# Designing an antibody Fv against a DUF1330 protein

The target is a DUF1330 domain-containing protein from Haliea sp. SAOS-164.

Target sequence: MRWPPGRDWWFNNMREKCQFLTAVQSNVPYVTERYPEARMTAYVIVDNDVIDPEPYREYLRLITPTVERYGGRYLVRAGRIHLHDTDWAPGRMVVIAFDDAAAARRWVEAEDVAPIHAMRRRHAHSRLVVIEGVDVAGDEPGVEGAA

Starting Fv, with heavy (HC) and light (LC) chains each numbered sequentially: VH: QVQLQQSDAELVKPGASVKISCKASGYTFDSNYFHWVKQKPEQGLEWIGYISLFFGSTKYNEKFKGKATLTADKSSSTAYMQLNSLTSEDSAVYFCKMNSRGYWGQGTTLTVSS VL: DIVMTQSQKFMSTSLGNRVSVTCKASQNVKKYVAWFQQKPGQSPKTLIYSASRRQSGVPDRFTGSGSGTDFTLTINNVQSEDLAEYFCQQLYYSPFTFGGGTKLEIK

A model of the two together, with the target as the first chain:
């Protein structure tokens, strides 16, 4: 963390005339910054109803190394489904985390991965979304709490 | 709409080889797997093997290893099956087809006769 | 190898009736069964895939059901053009084996 200039830098014209929380103000260790430079984590969520198991197994073999190459990390890969509500009957569910939405979209839209994505769409009824996670910046209380 | 056009009927002598073609027309075939199926009138349908057009990967029914060789030409969207060391047991209609919900070719009749 | 058994080799029915063609797998193939219709002198035509999904252009009087090892093709309101042989195929593990077929005759 960059040391602020002087002990009372928020009393003087802190170079931008703003006020910050101090690190020494609490019986708790200080909270993290309200809005760090971190980008929101993004997720690729896929629901695949497999049509052709043999080509789909080949797709899995080919797509797997591309996820790491583009900075993704599997969080769910055909995990056991413990509950589904009403008439939604998900197939193979996949969740892949990326550092941000731009990274997720680069993987989904990459020309060198496009033939492999085409295997998924051909051999499964596939639904894919790229969605942002919650903002974990700041230590504000909330329904879901801080991440 | 995808269509599969197979090569014409063949009449060949025992011991010869034959190469049957299956040309796909229509939209992209990069992700498609082409299957070959044998049909004799009283013996039903037998799966021979598949080839992936784009990736060139193959898998064979063990019964047809050494008998059949599957190849493909991506630039012409054509799959090929070569049958070697022909005998009268190879006389059949041979189909190409795509995946589980794909289309079937019209069939190629092979007659092996002395 | 997974054996697909169609115990009914021949069936005879009348126009408008309902018929069921059965297929049994020797081991669990999940939903990965397809049904084909083959009319005399023609190539097979896909009717059903993934046990119960109808191929585009197939009349809704054709329905498929089952999972695991027991599968059924049902033809409601049988029409004269349904004179054909019907095959099942499992597509779960190679070799992708076919049933022996069921010939449907219309009286």
């Amino acid at each position: 963390m960059r040391w602020p200039p002087g002990r009372d830098w928020w009393f003087n014209n802190m170079r931008e005339k703003c006020q910050f929380l101090t690190a020494v103000q609490s019986n708790v260790p200080y909270v993290t910054e309200r809005y760090p430079e971190a980008r929101m984590t993004a997720y690729v969520i896929v629901d695949n109803d497999v049509i052709d198991p043999e080509p789909y197994r080949e797709y899995l073999r080919l797509i797997t190394p591309t996820v790491e190459r583009y900075g993704g990390r599997y969080l769910v890969r055909a995990g056991r489904i413990h509950l589904h509500d009403t008439d939604w009957a998900p197939g193979r569910m996949v969740v892949i985390a990326f550092d941000d939405a731009a990274a997720a979209r680069r993987w989904v839209e990459a020309e060198d991965v496009a033939p492999i994505h085409a295997m998924r769409r051909r051999h499964a009824h596939s639904r894919l979304v790229v969605i942002e996670g919650v903002d974990v910046a700041g230590d504000e209380p909330g329904v879901e709490g801080a991440a | 709409q995808v269509q599969l056009q197979q090569s014409d009927a063949e009449l060949v002598k025992p011991g010869a080889s034959v190469k049957i073609s299956c040309k796909a027309s229509g939209y992209t075939f990069d992700s498609n797997y082409f299957h070959w199926v044998k049909q004799k009138p009283e013996q039903g349908l037998e799966w021979i093997g598949y080839i992936s057009l784009f990736f060139g990967s193959t898998k064979y029914n063990e019964k047809f290893k050494g008998k059949a060789t599957l190849t493909a030409d991506k630039s012409s969207s054509t799959a090929y099956m070569q049958l070697n060391s022909l005998t009268s047991e190879d006389s059949a209609v041979y189909f190409c087809k795509m995946n589980s919900r794909g289309y079937w070719g019209q069939g190629t009749t092979l007659t092996v006769s002395s | 190898d997974i054996v697909m058994t169609q115990s009914q080799k021949f069936m005879s029915t009348s126009l408008g009736n309902r018929v069921s063609v059965t297929c049994k797998a020797s081991q669990n193939v999940k939903k990965y069964v397809a049904w084909f219709q083959q009319k005399p002198g023609q190539s097979p035509k896909t009717l059903i895939y993934s046990a119960s999904r109808r191929q585009s252009g197939v009349p809704d009087r054709f329905t498929g059901s089952g999972s695991g090892t027991d599968f059924t093709l049902t033809i409601n309101n049988v029409q004269s053009e349904d004179l054909a042989e019907y095959f099942c195929q499992q597509l779960y593990y190679s070799p992708f084996t076919f049933g022996g077929g069921t010939k449907l005759e219309i009286k």

All structures and binding changes here come from a computational model assessing predicted interfaces; none is measured.

## The aromatic contacts

HC Tyr50 and LC Phe96 both contact target Glu54, and LC Tyr49 lies against target Ile51. Imagine serine in place of HC Tyr50, leucine in place of LC Tyr49 and glycine in place of LC Phe96. How would affinity compare with the parent sequence, the best design so far?

Result: Predicted affinity is much lower, and the model cannot place the Fv reliably. Removing these rings probably hollows out the interface, though no single substitution can be blamed.

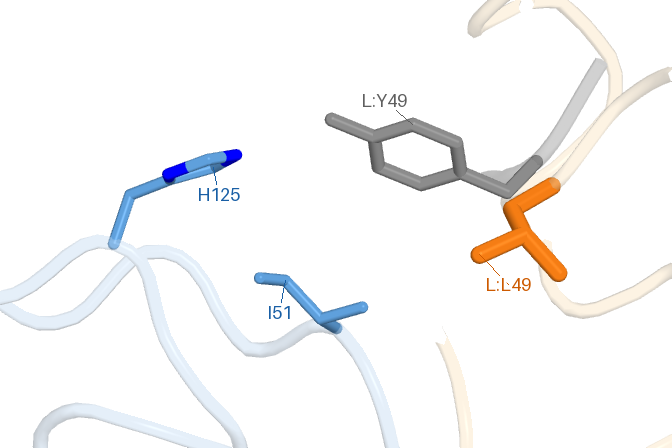
Leucine in place of LC Tyr49 near target Ile51 and His125, with the old side chain gray, the new one orange and target residues blue. These views use one predicted model apiece and draw its polar contacts as dashes; some don't hold up in repeat predictions, and the text doesn't count them.

HC Tyr33 rests on target Pro55, Glu58 and Met119, and LC Tyr32 on target Val50 and Pro53. Does affinity improve with isoleucine in place of HC Tyr33 and tryptophan in place of LC Tyr32?

Result: No, predicted affinity drops sharply, leaving no dependable binding mode. Branched isoleucine may fit poorly where a flat ring sat, or tryptophan may be too large.

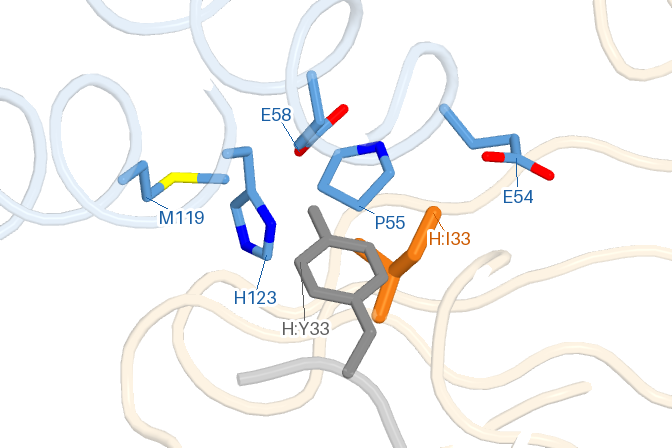
Isoleucine in place of HC Tyr33, with target Pro55, Glu58 and Met119.

HC Phe54 touches target Pro115. Do histidine in place of HC Phe54 and phenylalanine in place of LC Tyr49, the neighbor of target Ile51, weaken or strengthen the grip?

Result: Neither; the modelled grip is essentially unchanged, and the parent sequence stays. Both new rings keep the old contacts, suggesting that shape matters more here than polarity.

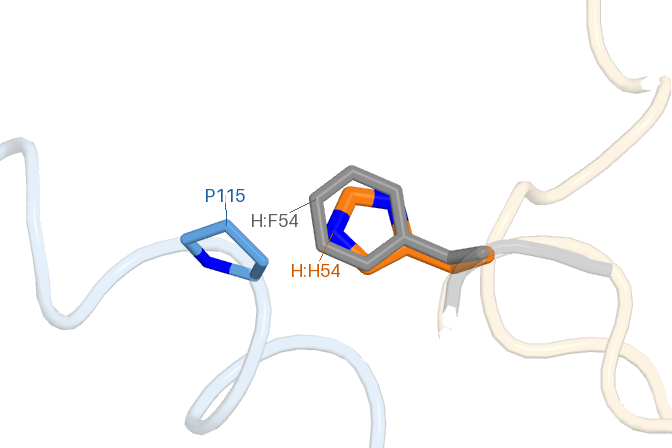
Histidine in place of HC Phe54, beside target Pro115.

## Around target Asp52 and Glu54

HC Ser100 hydrogen-bonds to target Asp52 through both backbone and side chain, while LC Phe96 meets target Glu54. What is the effect of lysine in place of HC Ser100 and histidine in place of LC Phe96?

Result: Computed affinity decreases greatly, and the pose becomes uncertain. Lysine complements aspartate in charge, but may be too long for serine's niche. The histidine could also contribute.

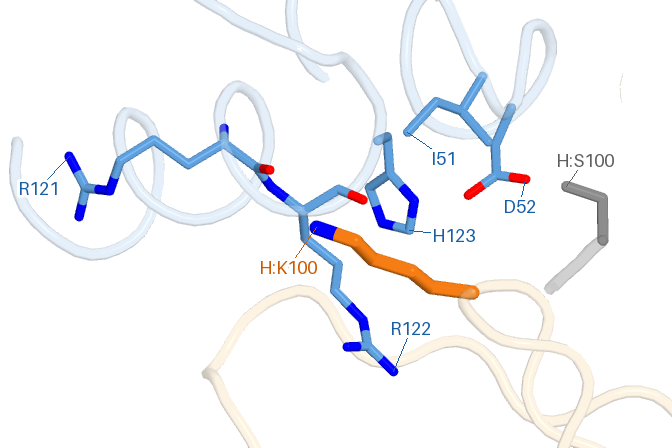
Lysine in place of HC Ser100, laid onto the earlier pose near target Ile51, Asp52 and Arg122.

HC Ser31 contacts target Arg122 and His123, HC Tyr33 covers target Pro55, Glu58 and Met119, and HC Asn99 abuts target Asp52. What comes of alanine in place of HC Ser31, phenylalanine in place of HC Tyr33 and serine in place of HC Asn99?

Result: A predicted improvement, making this the parent sequence. The old contacts at these positions survive, and HC Ala31 adds target Ala118. HC Phe55 reaches target Ile116, and HC Arg101 gains hydrogen bonds with target Arg121 and Arg122 while leaving Ile51. Slightly smaller side chains may let the heavy chain settle against the target's helix.

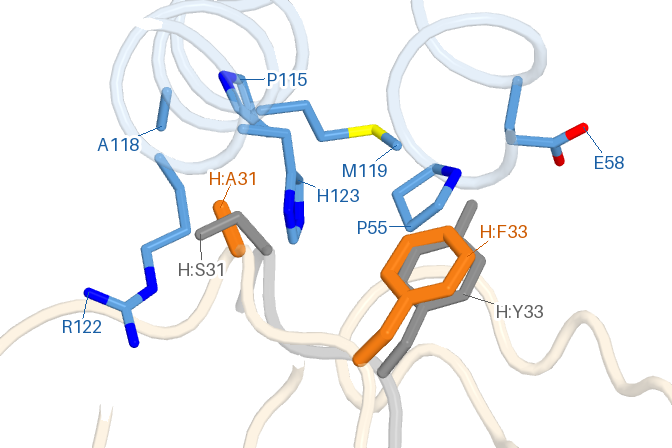
Phenylalanine in place of HC Tyr33 and alanine in place of HC Ser31, with target Pro55, Ala118, Met119 and Arg122.

HC Ser57 grazes target Glu58, and LC Tyr92 brushes target Pro53 and Glu54. Picture aspartate in place of HC Ser57 and histidine in place of LC Tyr92. How would affinity compare?

Result: It is predicted to be far lower, with no reliable pose. Repulsion between the aspartate and target Glu58 is a plausible cause, although the histidine is not tested separately.

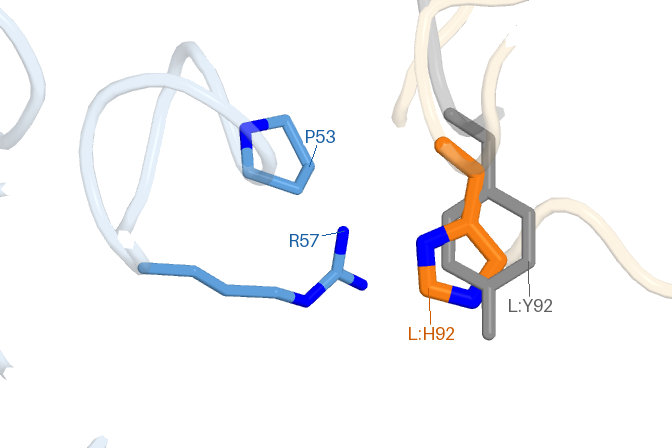
Histidine in place of LC Tyr92, near target Pro53 and Arg57.

HC Ser99 sits against target Asp52, and LC Tyr93 just reaches target Glu54. Is affinity improved by arginine in place of HC Ser99 and histidine in place of LC Tyr93?

Result: No, expected affinity falls steeply, and the model finds no convincing arrangement. Despite its suitable charge, arginine probably lacks room here.

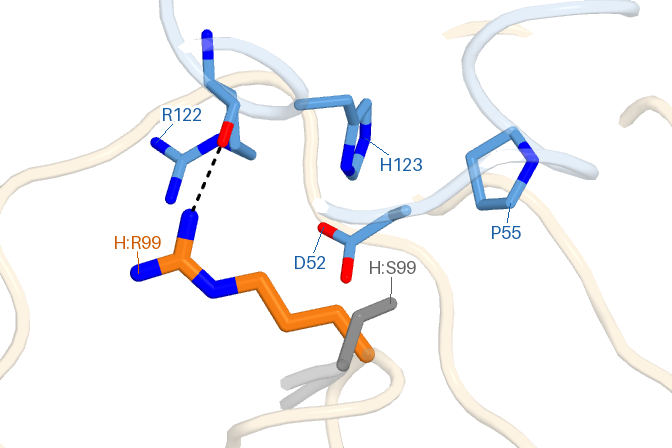
Arginine in place of HC Ser99, among target Asp52, Pro55, Arg122 and His123.

LC Tyr92 skims target Pro53 and Glu54, and LC Phe96 presses on that glutamate. Would leucine in place of LC Tyr92 and tyrosine in place of LC Phe96 loosen or tighten the grip?

Result: The predicted grip hardly changes, so the parent sequence is kept. Leucine packs against target Pro53, but the new tyrosine only grazes Glu54, and LC Ser94 loses its hydrogen bonds there. Gains and losses may cancel.

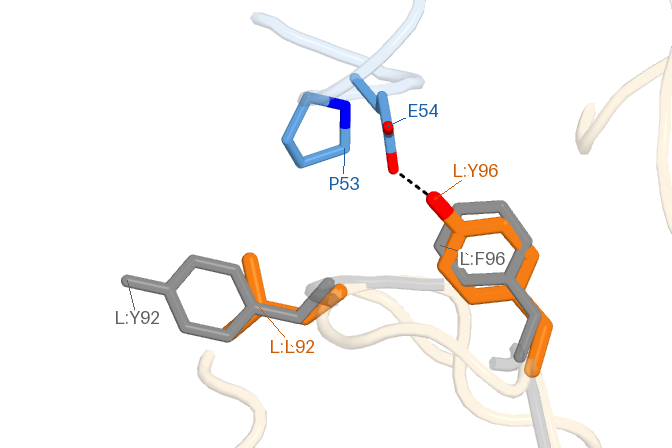
Leucine in place of LC Tyr92 and tyrosine in place of LC Phe96, with target Pro53 and Glu54.

## Target Arg122 and the light-chain loops

HC Arg101 hydrogen-bonds to the backbone of target Arg121 and Arg122, despite their shared charge. LC Leu91 lightly touches target Pro53, and LC Phe96 adjoins target Glu54. How is affinity affected by histidine in place of HC Arg101, isoleucine in place of LC Leu91 and tryptophan in place of LC Phe96?

Result: Modelled affinity decreases substantially. The new LC residues pack against target Pro53, Glu54 and Pro55, but the histidine holds no lasting contact. It probably lacks arginine's reach.

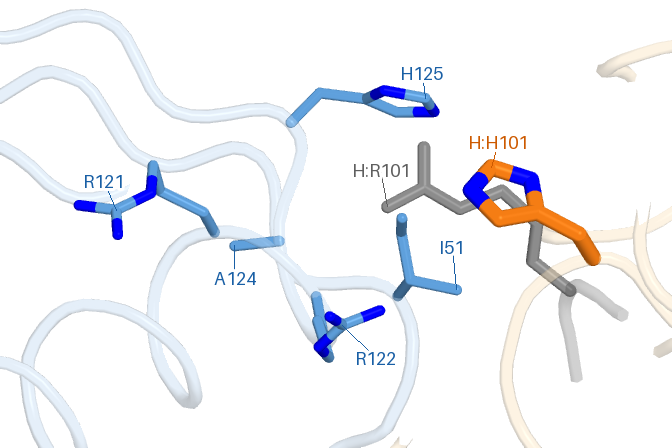
Histidine in place of HC Arg101, near target Arg121, Arg122 and His125.

HC Asn32 hydrogen-bonds to target Arg122, while LC Tyr93 makes only glancing contact with target Glu54. What is the binding outcome of aspartate in place of HC Asn32 and serine in place of LC Tyr93?

Result: Binding is predicted to improve, and both substitutions enter the parent sequence. Aspartate, shaped like asparagine but charged, forms a salt bridge with target Arg122. That likely explains the gain, since the serine's contact remains marginal, but neither is tested alone.

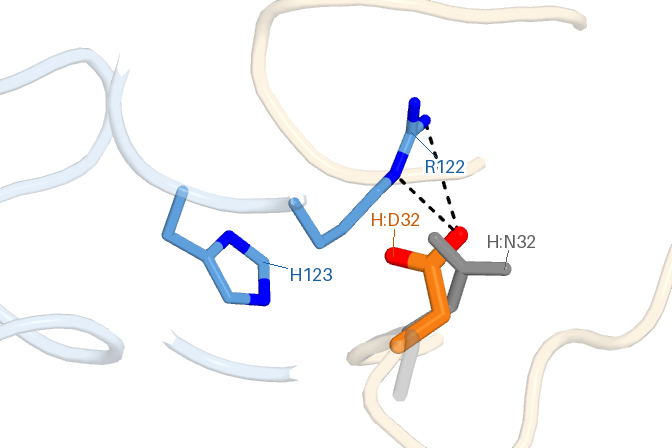
Aspartate in place of HC Asn32, with target Arg122 and His123.

HC Phe33 spans target Pro55, Glu58 and Met119, and LC Ser94 hydrogen-bonds to target Glu54. Suppose we put glutamine in place of HC Phe33 and valine in place of LC Ser94. Where would affinity stand?

Result: Lower than the parent sequence's, by prediction. Glutamine retains only target Pro55, and valine touches target Glu54 without hydrogen bonding. New contacts elsewhere apparently do not compensate.

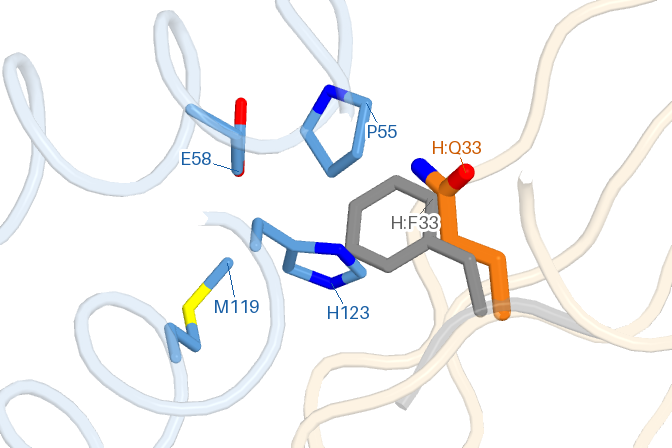
Glutamine in place of HC Phe33, near target Pro55, Glu58 and Met119.

HC Arg101 now also bonds to target His125, LC Lys31 forms a salt bridge with target Asp49, and LC Ser93 borders target Glu54. Does affinity rise with valine in place of HC Arg101, leucine in place of LC Lys31 and aspartate in place of LC Ser93?

Result: No, computed affinity drops heavily. Valine and leucine make no stable target contact, and aspartate brings negative charge close to target Glu54. Each could be costly.

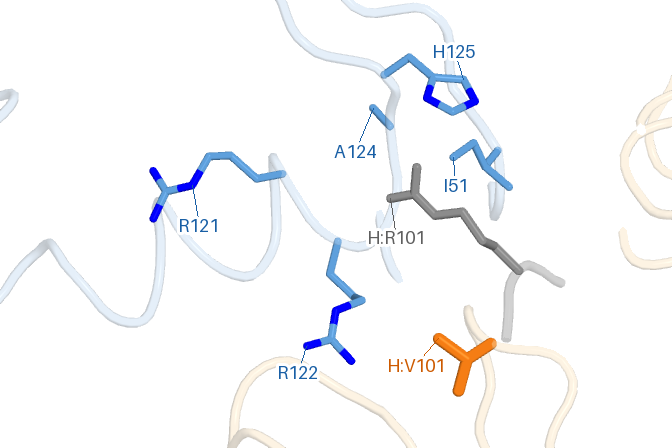
Valine in place of HC Arg101, with target Ile51, Arg121, Arg122 and His125.

HC Met98 brushes target Arg122, HC Ser99 meets target Asp52, and LC Tyr32 covers target Val50, Ile51 and Pro53. Is the grip weakened or strengthened by phenylalanine in place of HC Met98, valine in place of HC Ser99 and arginine in place of LC Tyr32?

Result: The predicted grip weakens greatly, and the Fv's placement is doubtful. Arginine seems ill-suited to that nonpolar patch, and the other substitutions may distort CDR-H3.

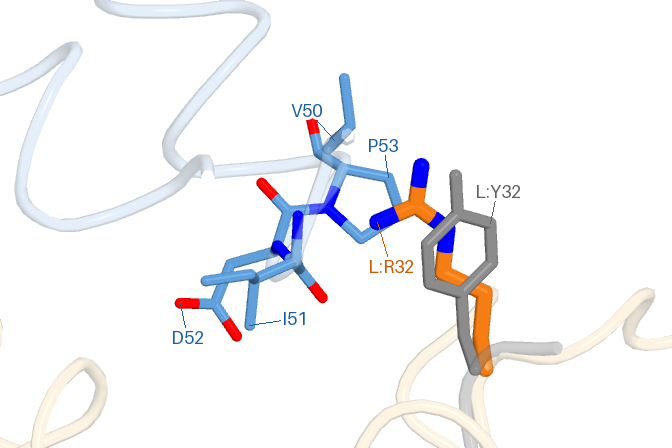
Arginine in place of LC Tyr32, laid onto the earlier pose beside target Val50, Ile51 and Pro53.

HC Arg101 bonds to target Arg121, Arg122 and His125, and HC Gly102 grazes target Arg122. What effect do isoleucine in place of HC Arg101 and tyrosine in place of HC Gly102 have?

Result: A large decrease in expected affinity. The new residues only skim target Asp52 and Ile51, and HC Ser100 loses its backbone bond to Asp52. Again the arginine's hydrogen bonds appear hard to replace, though losing glycine may also strain the loop.

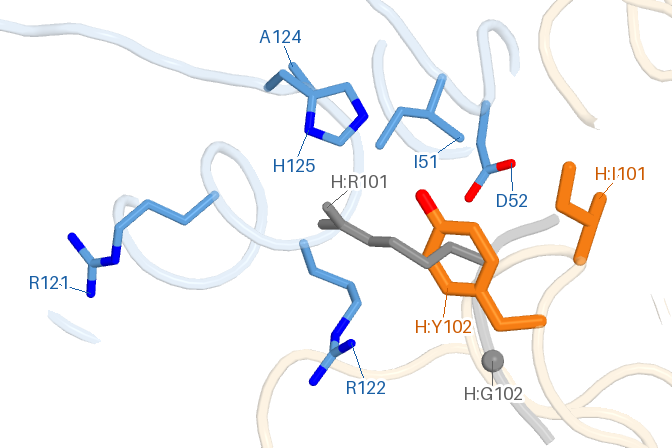
Isoleucine in place of HC Arg101 and tyrosine in place of HC Gly102, near target Ile51, Asp52 and Arg122.

## Around target Glu58

HC Asp30 has no persistent target contact, and HC Ser57 just reaches target Glu58. What happens to binding with threonine in place of each?

Result: A predicted improvement, carried forward as the parent sequence. HC Thr57 both hydrogen-bonds to target Glu58 and packs against it, and nearby HC Phe55 adds target Pro115 and Ile116. The extra methyl group may steady the hydroxyl. HC Thr30 stays out of contact, though an indirect effect is possible.

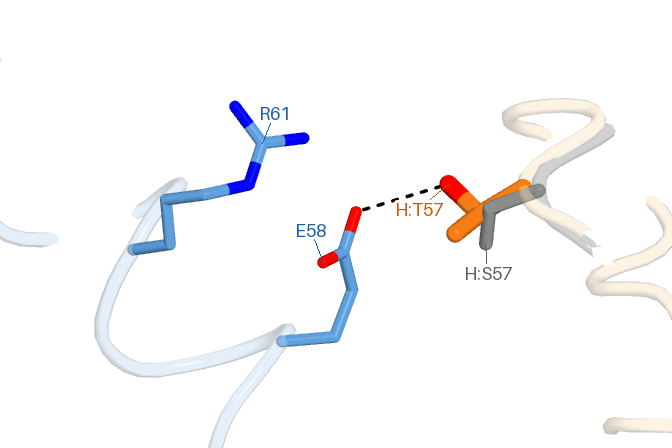
Threonine in place of HC Ser57, with target Glu58 and Arg61.

HC Phe33 lies across target Pro55, Glu58 and Met119, while HC Ser99 lightly touches target Asp52, Pro55 and His123. Imagine arginine in place of HC Phe33 and tyrosine in place of HC Ser99. How would affinity compare?

Result: Predicted affinity is far lower, with no trustworthy pose. Arginine may sacrifice the ring's nonpolar packing, and tyrosine probably crowds a tight space.

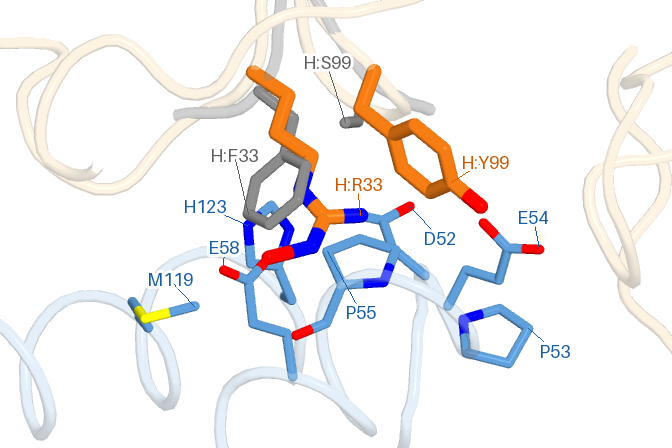
Arginine in place of HC Phe33 and tyrosine in place of HC Ser99, near target Asp52, Pro55, Glu58 and Met119.

## What this target wants

The best design carries HC Thr30, Ala31, Asp32, Phe33, Thr57 and Ser99, plus LC Ser93. Its interface is confidently modelled, and its predicted binding is far better than at the start.

Best design: VH: QVQLQQSDAELVKPGASVKISCKASGYTFTADFFHWVKQKPEQGLEWIGYISLFFGTTKYNEKFKGKATLTADKSSSTAYMQLNSLTSEDSAVYFCKMSSRGYWGQGTTLTVSS VL: DIVMTQSQKFMSTSLGNRVSVTCKASQNVKKYVAWFQQKPGQSPKTLIYSASRRQSGVPDRFTGSGSGTDFTLTINNVQSEDLAEYFCQQLYSSPFTFGGGTKLEIK

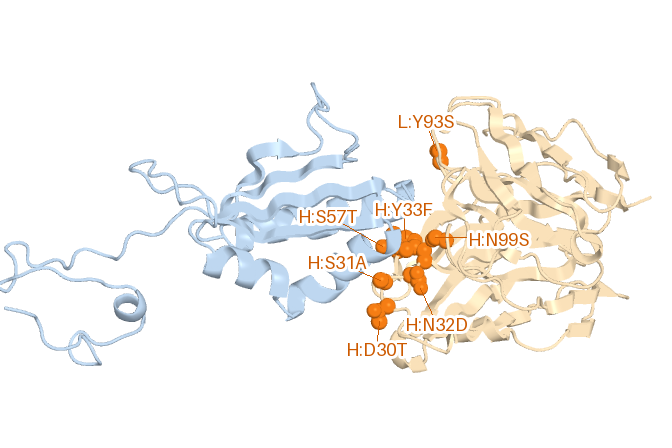
The whole complex, with the target pale blue, the binder pale orange and side chains that differ from the start as orange spheres.

The predictions favor aromatic rings on the target's nonpolar patches: HC Phe33 over Pro55 and Met119, HC Phe55 against Leu62, Ile116 and Met119, and LC Tyr32 over Val50, Ile51 and Pro53.

For the target's acidic residues, they favor well-fitted hydroxyls and positive charges: HC Ser100 at Asp52, HC Thr57 at Glu58, LC Lys31 and Arg53 at Asp49, and HC Tyr50, HC Lys59 and LC Ser94 at Glu54, flanked by the ring of LC Phe96. Target Arg122 is best served by HC Asp32 at its side chain and HC Arg101 at its backbone.

Conservative swaps appear tolerated at HC 54 and LC 49, 92 and 96. Because substitutions always come in groups, the cautions are inferences: avoid bulk at HC 99 and 100, nonaromatic residues at HC 33, replacing HC Arg101, and negative charge beside target Glu54 or Glu58.